Comparing minibinder variants against a bacterial creatininase family protein

The target is a bacterial creatininase family protein.

Target sequence: MEKVRYEEMLPHEIVARRRRFPAAFVGLGGLEWHGEHLAVGNDALKAQKLCELAADRSGGFAFPTLWYGEPRITKLMEVNSKAGEKIRSKMKFKKRKFSQSYFGKTPDEQIGFYHKLLYHLLVQLNTLEMKAICLLCGHYPIREWARPVVKTFNKAFKDTKVFAGTEFDYAGKGRWVGGDHAAKWETSYLWYLRPDCVDMSVYLDRKREPLVGVGGIDPRKEASIEIGRRASLLIVEAMIFKAKTLIRRAR

Starting binder sequence: SDEDFEEMFKLLKKAKDSDDEKEMKKLVKKAFKIFDSIEDFDEIMDFMTNVFVEFRSGPFFDFLFEQ

Predicted complex (target, then binder):
């Protein structure tokens, strides 16, 4: 596989590659329960692989995925889920720490920190002479959190333009692309992109039991590697198409 | 403006339906001239997502993708 990770390139490799396609693809995710069958890094893992595929196919760059700093306890399936106590028990988390109040910061304060972190990241990429920044929101609430930051950045900078979106913000929802939480769509994506991080055998004896911390169409019947393969092709093409649009607008 | 987006979409649909590569290139170039004149960044990004969804397969997409 061609070198696509910016942090792994020699300076002359960066200069030559950037001359041809000065686009950064950056995954945004976190660490969160995604059912008993998906790695807790699902959001970041799928975004990282999709960004790497986009960079490989386009001639752009995959940048390190942002795994930390997002407001873990405001909209996550863990603490705020009806399944929260089941998740806590299965993960062996302490009750006192598994609370929105334990951190001592309000949801707005946590989102405010993420705004600063994300804006700093965008400015850093501008200083690396990227003309296009495609943020892939593997953790879907980031889409809302990113919107005002992206708007502010695009007003302040002319020579770099940014778009942030989920897989379905890039490619459109449809037969092969959608969004959920550890259900049909995310299971299919990760199963194709990182089969080593998916274990459907956890459900062999539990075909009808309610799923824990899973939101959407039942993945036991509806998820497949083929959906993941087709979706990934569309999502990668959509991200590259967006990057070309951003480069055209950058001055 | 909605009028600009309607004209761009019409031009791209006409280009897709064209059997003449020269005419197709001319129509696409005309559409991108309108694109370049639009100042509202958020509107143009949303529009281009719609362009992707509408035209995302076939030889026309391959040509459009290279513009």
């Amino acid at each position: 596989m061609e070198k696509v990770r910016y942090e792994e390139m020699l300076p002359h490799e960066i200069v030559a590659r950037r001359r041809r396609f000065p686009a950064a693809f950056v995954g945004l995710g976190g660490l969160e329960w995604h059912g008993e069958h998906l790695a807790v890094g699902n959001d970041a893992l799928k975004a990282q692989k999709l960004c790497e595929l986009a960079a490989d196919r386009s001639g752009g760059f995959a940048f390190p995925t942002l795994w930390y700093g997002e407001p873990r306890i405001t909209k996550l399936m863990e603490v705020n889920s009806k399944a929260g106590e089941k998740i806590r028990s299965k993960m062996k988390f302490k009750k006192r720490k598994f609370s929105q109040s334990y951190f001592g910061k309000t949801p707005d304060e946590q989102i405010g920190f993420y705004h600063k972190l994300l804006y700093h990241l965008l400015v850093q990429l501008n200083t690396l002479e990227m003309k296009a920044i495609c943020l892939l929101c593997g953790h879907y609430p980031i889409r809302e959190w990113a919107r005002p930051v992206v708007k502010t950045f695009n007003k302040a900078f002319k020579d770099t333009k940014v778009f942030a979106g989920t897989e379905f913000d890039y490619a459109g929802k449809g037969r092969w692309v959608g969004g959920d939480h550890a259900a049909k769509w995310e299971t299919s994506y990760l199963w194709y992109l990182r089969p080593d991080c998916v274990d459907m055998s956890v459900y062999l004896d539990r075909k009808r039991e309610p799923l824990v911390g899973v939101g959407g169409i039942d993945p036991r019947k509806e998820a497949s590697i083929e959906i993941g393969r087709r979706a990934s092709l569309l999502i990668v093409e959509a991200m590259i198409f967006k990057a070309k649009t951003l480069i055209r607008r950058a001055r | 403006s909605d009028e600009d987006f309607e004209e761009m979409f019409k031009l791209l649909k006409k280009a897709k339906d064209s059997d003449d590569e020269k005419e197709m290139k001319k129509l696409v170039k005309k559409a991108f001239k309108i694109f370049d004149s639009i100042e509202d960044f958020d509107e143009i990004m949303d529009f281009m997502t719609n362009v992707f969804v509408e035209f995302r397969s076939g030889p026309f997409f391959d040509f459009l993708f290279e513009q």

All structures and changes in binding described here are computed predictions, not laboratory measurements.

1. What does Glu39Tyr do to a binder loop where the glutamate only grazes the target's Arg249? The variant is predicted to bind worse, so the starting design remains the incumbent, the best design so far. Its placement on the target is too uncertain to give contacts for the tyrosine. A negative charge near Arg249 may be useful even without close contact, since electrostatic attraction reaches farther than packing does.

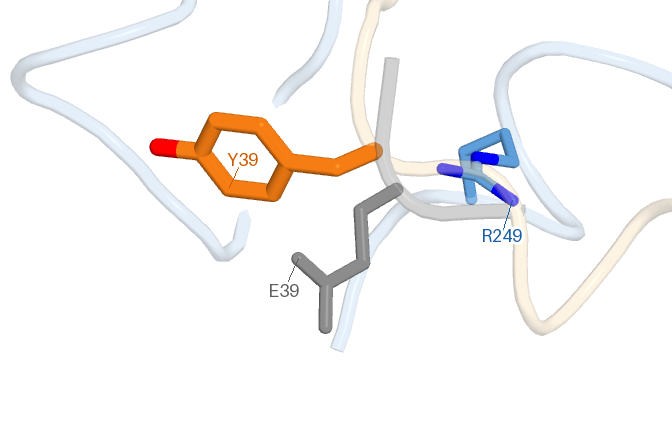
Glu39Tyr beside the target's Arg249, with the old side chain in gray, the new one in orange and the target residue in blue. Only one of the repeated predictions is pictured each time, with dashes for its possible hydrogen bonds; the text follows the consensus of the predictions, so the two can differ.

2. Asp36, in the binder's second helix, forms a salt bridge with the target's Arg248, so how does Asp36Asn fare? The modelled interaction gets much weaker, and the aspartate stays. No reliable bound arrangement emerges for the variant. Asparagine has nearly the same size and shape as aspartate and can still form hydrogen bonds, which points to the missing negative charge as the likely cause.

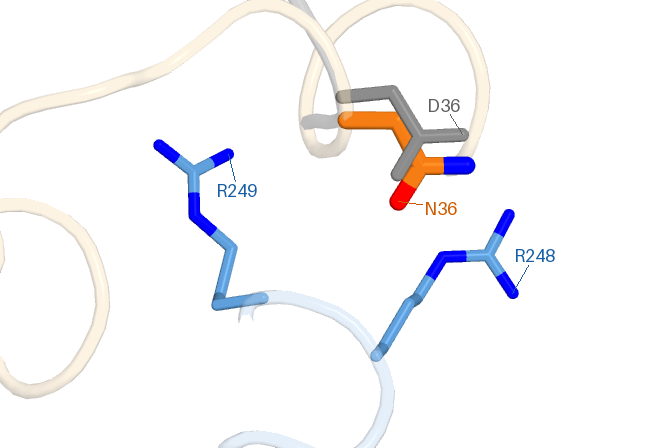
Asp36Asn, with the variant overlaid on the earlier design's pose, beside the target's Arg248 and Arg249.

3. What follows from Phe52Met, in the binder's third helix, where the ring rests against the target's Ala171, Glu237, Ala238 and Phe241? This design is predicted to bind far worse and is set aside. It cannot be placed on the target with confidence. Methionine is hydrophobic but slim and flexible, and it probably cannot cover this patch as a broad, rigid ring does.

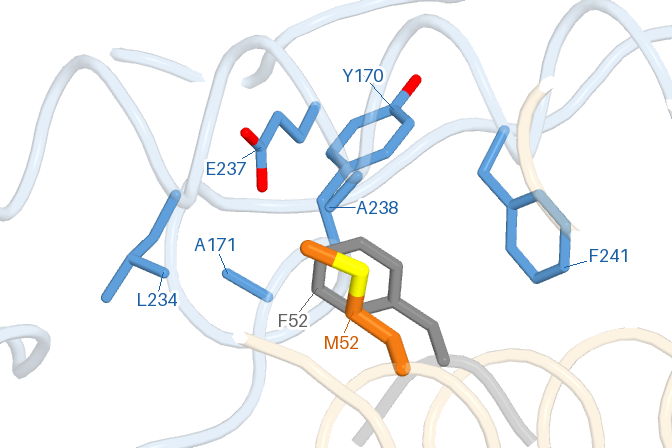
Phe52Met among the target's Tyr170, Ala171, Leu234, Glu237, Ala238 and Phe241.

4. How does Phe52Ile compare, replacing the same binder ring beside the target's Ala238 and Phe241 with a branched side chain? The modelled interaction is far weaker than the incumbent's, and Phe52 is kept. The variant's position is again uncertain. Isoleucine is stiffer than methionine but shorter, and neither is flat, so the site seems to need an aromatic shape as well as hydrophobicity.

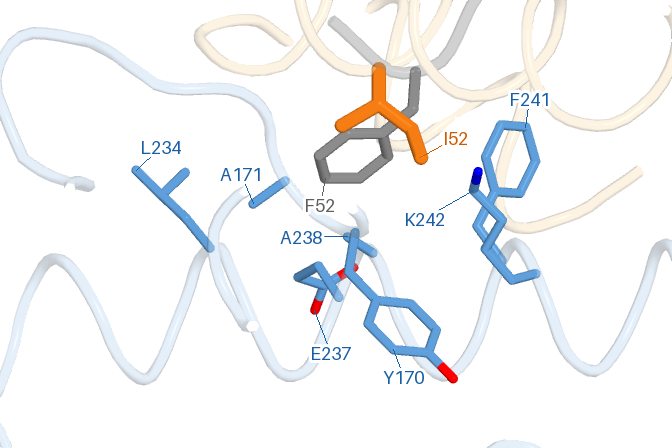
Phe52Ile with nearby target residues, including Ala171, Glu237, Ala238, Phe241 and Lys242.

5. What happens when Asp36Gly removes the binder side chain that pairs with the target's Arg248? Predicted binding is much worse, leaving the incumbent in place. There is no dependable structure of the complex to inspect. As with asparagine, the lost charge is a plausible reason, and glycine may add a further cost by making the helix backbone more flexible.

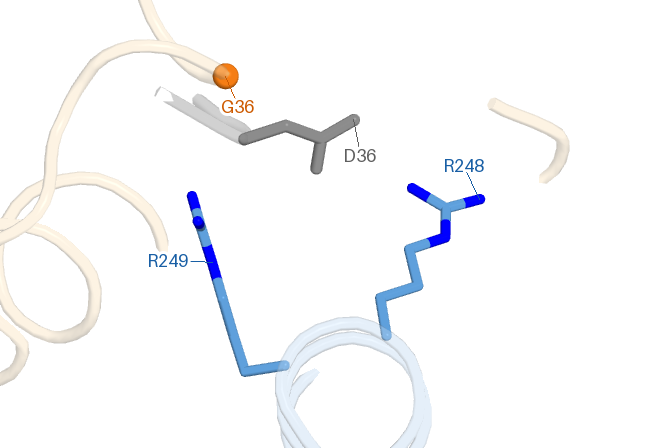
Asp36Gly next to the target's Arg248 and Arg249.

6. Met45, in the binder's third helix, lies against the target's Phe163, Thr245 and Leu246 and makes a backbone hydrogen bond to its Lys242; what does Met45Gln do? The modelled interaction gets weaker, so methionine stays. Of those partners, glutamine keeps only Phe163. Farther away, the binder's Phe61 and Phe65 lose their packing against the target's Phe241 and Lys244, respectively. A polar amide probably suits this largely hydrophobic surface poorly, despite the similar length of the two side chains.

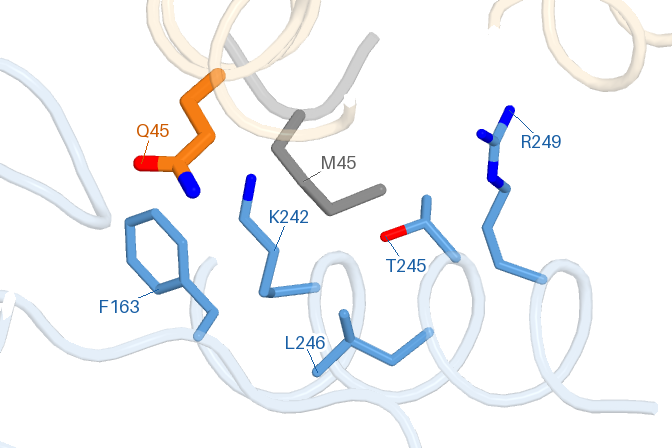
Met45Gln among the target's Phe163, Lys242, Thr245, Leu246 and Arg249.

7. What is the effect of Ile44Leu, which exchanges isomers at a position in the binder's third helix that only brushes the target's Arg249? The variant is predicted to bind far better and becomes the incumbent. Leucine's own contact is just as slight. Elsewhere, the binder's Asp42 gains packing against the target's Lys151 and a hydrogen bond to its Asn154, and binder Asp46 forms a salt bridge with target Arg147, while binder Val51 leaves target Phe241. Leucine generally suits helices better than isoleucine, which branches next to the backbone, so it may help this helix form or seat itself.

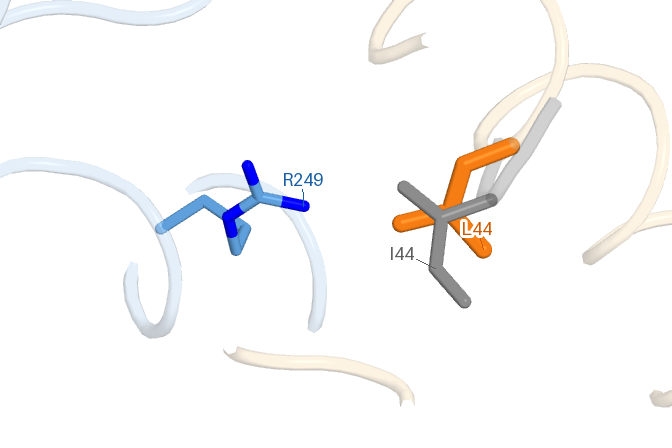
Ile44Leu near the target's Arg249.

8. Phe32, in the binder's second helix, leans on the target's Arg248, so what comes of Phe32Gln? Predicted binding is about the same, and the incumbent keeps its phenylalanine. Glutamine also lies against Arg248. Other contacts shift both ways: the binder's Val51 regains the target's Phe241, for example, while the binder's Arg56 loses its hydrogen bond to the backbone of target Ala171. A neutral amide can apparently supply about as much here as a phenyl ring.

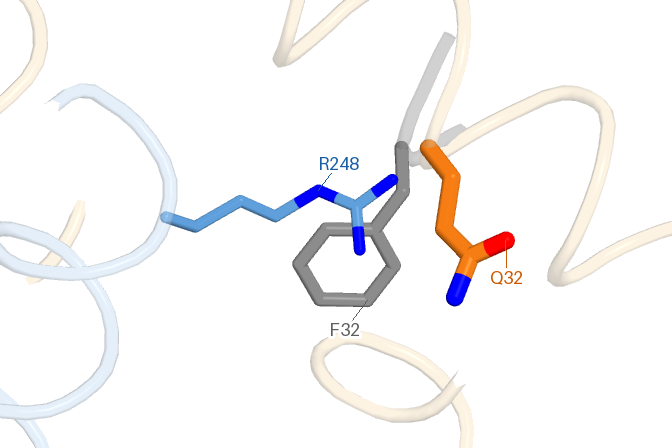
Phe32Gln alongside the target's Arg248.

9. How does the design respond to Glu66Ser, at a position in the binder's fourth helix that makes no lasting contact with the target? The modelled interaction is essentially unchanged, and the substitution is not carried forward. Serine finds no regular partner either, which suggests that the glutamate's charge and length contribute little to the interface.

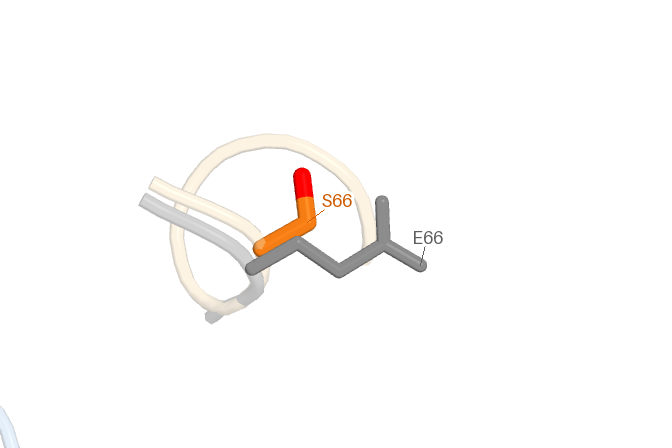
Glu66Ser, with no target residue close enough to be drawn.

10. What does Asp36Leu do, putting a hydrophobic side chain where the binder makes its salt bridge to the target's Arg248? The design is predicted to bind worse, and Asp36 is retained. Leucine only skims the target's Arg248 and Arg249. Because leucine is a good helix former, the absent charge again looks responsible. The drop is smaller than with asparagine or glycine, but this incumbent carries Leu44, so the comparisons are not equivalent.

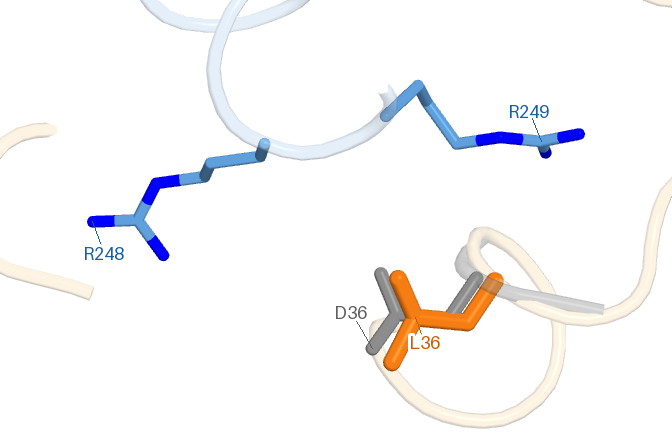
Asp36Leu beside the target's Arg248 and Arg249.

11. Phe41, in the binder's third helix, sits against the target's Asn154, Lys161, Leu246 and Arg249; what happens when Phe41Trp enlarges the ring? The modelled interaction becomes much weaker, and the incumbent stands. Tryptophan loses Asn154 but keeps the other partners. The binder's Asp42 also parts from the target's Lys151 and Asn154, and binder Met45 from target Thr245. The larger ring probably fits awkwardly and displaces this end of the helix.

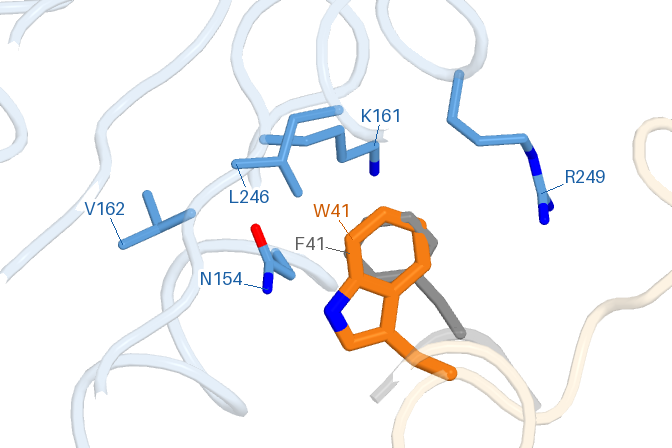
Phe41Trp among the target's Asn154, Lys161, Val162, Leu246 and Arg249.

12. What comes of Phe55Leu, in the binder's third helix, where the ring has no consistent contact with the target? This variant is predicted to bind better and takes over as the incumbent, carrying both Leu44 and Leu55. The new leucine has no steady target partner either. However, the binder's Leu44, Val51 and Phe65 gain packing against the target's Arg249, Phe241 and Thr245, respectively, while binder Asp42 loses target Lys151 and Asn154, and binder Met45 loses target Leu246. The benefit seems indirect, perhaps arising from how the binder's helices settle together.

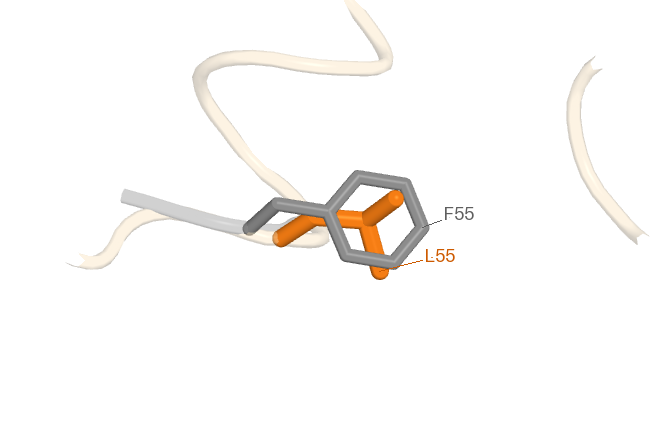
Phe55Leu, with no target residue near enough to appear.

13. Phe35, in the binder's second helix, contacts the target's Thr245, Arg248 and Arg249, with a backbone hydrogen bond to the last, so how does Phe35Glu fare? Predicted binding is far worse, and the ring is kept. Glutamate preserves the hydrogen bond and forms a salt bridge with Arg248, but the binder's Asp36 loses its own bridge to that arginine. The ring's packing disappears, and binder Met45 and Met48 come away from target Thr245. The likely problem is that one salt bridge merely replaces another while hydrophobic contact is given up.

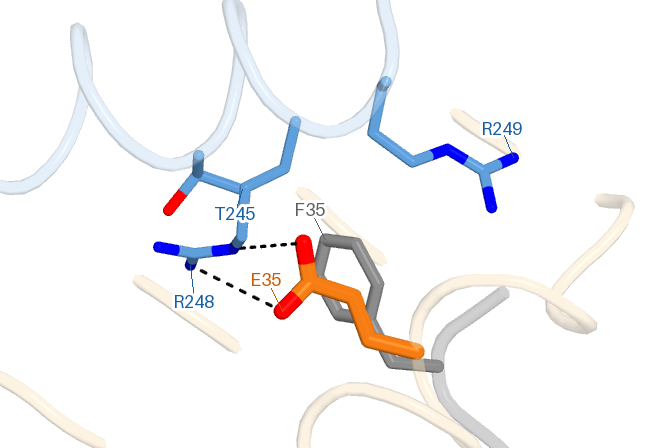
Phe35Glu with the target's Thr245, Arg248 and Arg249.

14. With the binder's Leu44 now resting against the target's Arg249, what does Leu44Val do? The modelled interaction gets weaker, so leucine stays. Valine still contacts Arg249, and the binder's Met45 and Arg56 even recover contacts with the target's Leu246 and Ala171, so the contacts do not explain the result. Valine, like isoleucine, branches next to the backbone, and both rank below leucine, which fits a preference rooted in helix geometry.

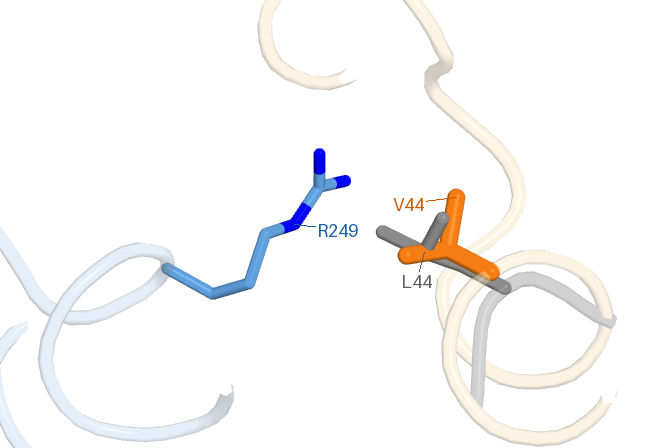
Leu44Val next to the target's Arg249.

15. What is the result of Arg56Asn, which shortens and neutralizes a binder loop residue lying against the target's Leu234? The variant is predicted to bind about as well as the incumbent, which keeps its arginine. Asparagine makes only glancing contact with the target's Leu234 and Glu237. The arginine's packing therefore seems to add little, a reminder that a visible contact need not be an important one.

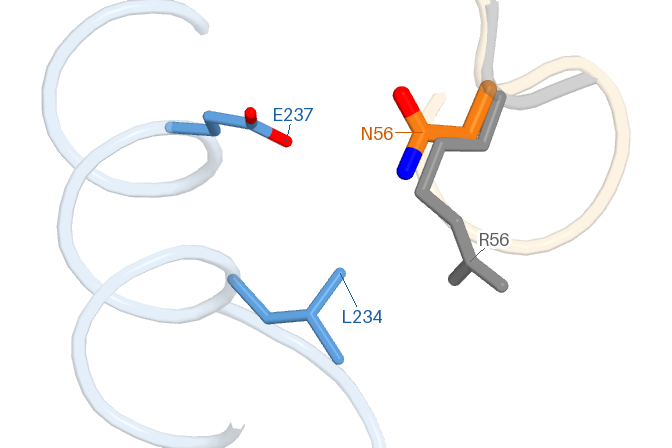
Arg56Asn near the target's Leu234 and Glu237.

16. How does Phe32Trp fare, enlarging the binder ring that lies against the target's Arg248? The modelled interaction gets stronger, and Trp32 joins Leu44 and Leu55 in the new incumbent. Tryptophan rests on the same arginine, with no contacts gained or lost elsewhere. Its broader, electron-rich ring may cover the flat, positively charged side chain better than phenylalanine or glutamine can, possibly through a cation–pi interaction.

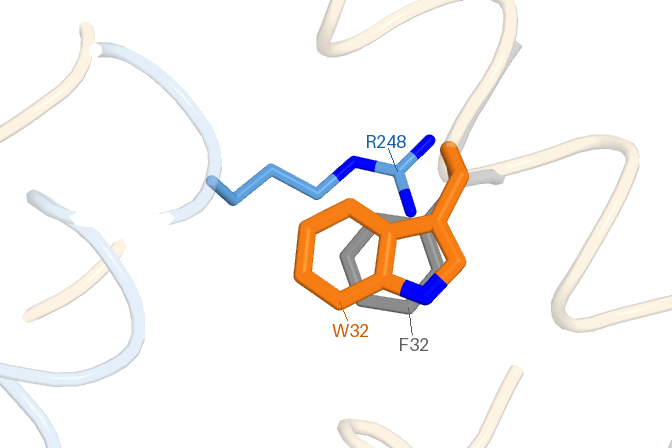
Phe32Trp beside the target's Arg248.

17. What happens with Phe52Lys, which puts a positive charge where the binder's ring now meets the target's Ala171, Leu234, Glu237, Ala238 and Phe241? The design is predicted to bind much worse and is dropped. No trustworthy placement is found, so there is no evidence that lysine pairs with Glu237. Like methionine and isoleucine, it lacks the ring this patch appears to need, and burying its charge would probably cost more still.

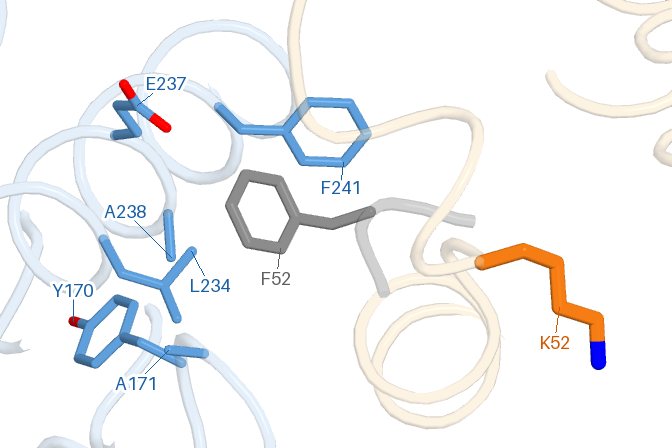
Phe52Lys, with the variant overlaid on the earlier design's pose, among the target's Tyr170, Ala171, Leu234, Glu237, Ala238 and Phe241.

18. What does Trp32Glu do, setting an acid in place of the binder ring that covers the target's Arg248? The modelled interaction is far weaker, and tryptophan stays. Glutamate both lies against Arg248 and forms a salt bridge with it. The binder's Phe65 also reaches that arginine, while binder Val51 loses target Phe241. These contacts do not readily explain so large a drop. With the binder's Asp36 close by, another acid may bring repulsion and a cost for shedding water, while offering less surface than tryptophan.

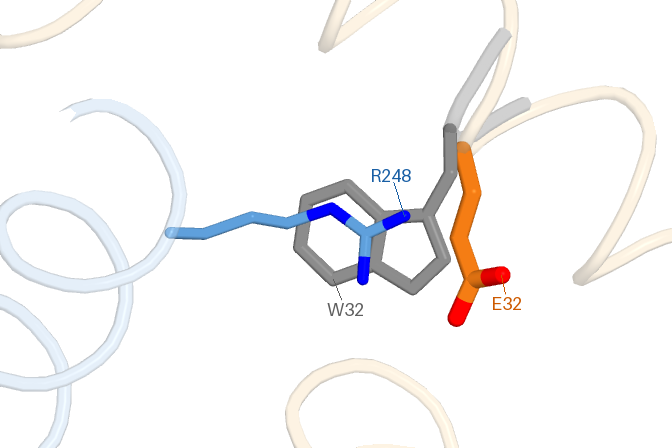
Trp32Glu alongside the target's Arg248.

The best design overall comes from trial 16. It carries Phe32Trp, Ile44Leu and Phe55Leu and is predicted to bind far better than the starting design, with a confidently modelled interface.

Final binder sequence: SDEDFEEMFKLLKKAKDSDDEKEMKKLVKKAWKIFDSIEDFDELMDFMTNVFVELRSGPFFDFLFEQ

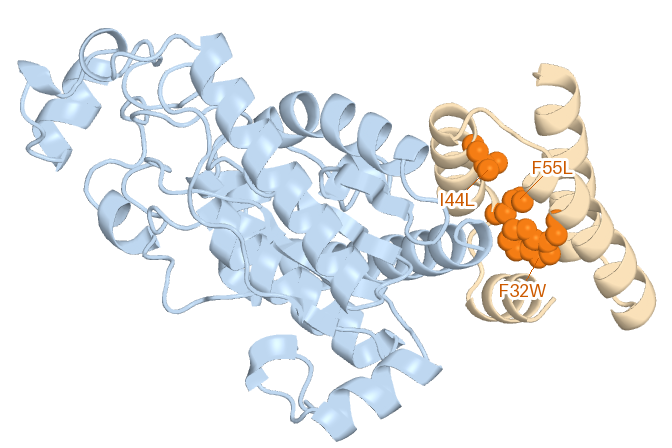
The whole final complex, with the target in pale blue, the binder in pale orange and the side chains that differ from the start as orange spheres.

The predictions favor a binder that lays hydrophobic side chains along the target's helical stretch from Leu234 to Arg249. The binder positions that appear to carry the interface are Phe52 beside target Ala238 and Phe241, Met45 against target Phe163 and Thr245, Phe41 by target Leu246, and Phe35 across target Thr245, Arg248 and Arg249. Around the target's Arg248, they favor a negative charge from binder Asp36 and a broad aromatic face from binder Trp32. Leucine is preferred at binder positions 44 and 55, probably for indirect reasons, while positions 56 and 66 tolerate the smaller polar residues tried.

On the binder, the predictions argue against removing the charge at 36, replacing the ring at 52, enlarging the ring at 41, or putting glutamine at 45 or tyrosine at 39. They also disfavor branching next to the backbone at 44, and glutamate in place of the rings at 32 and 35, even though it forms a salt bridge from either position.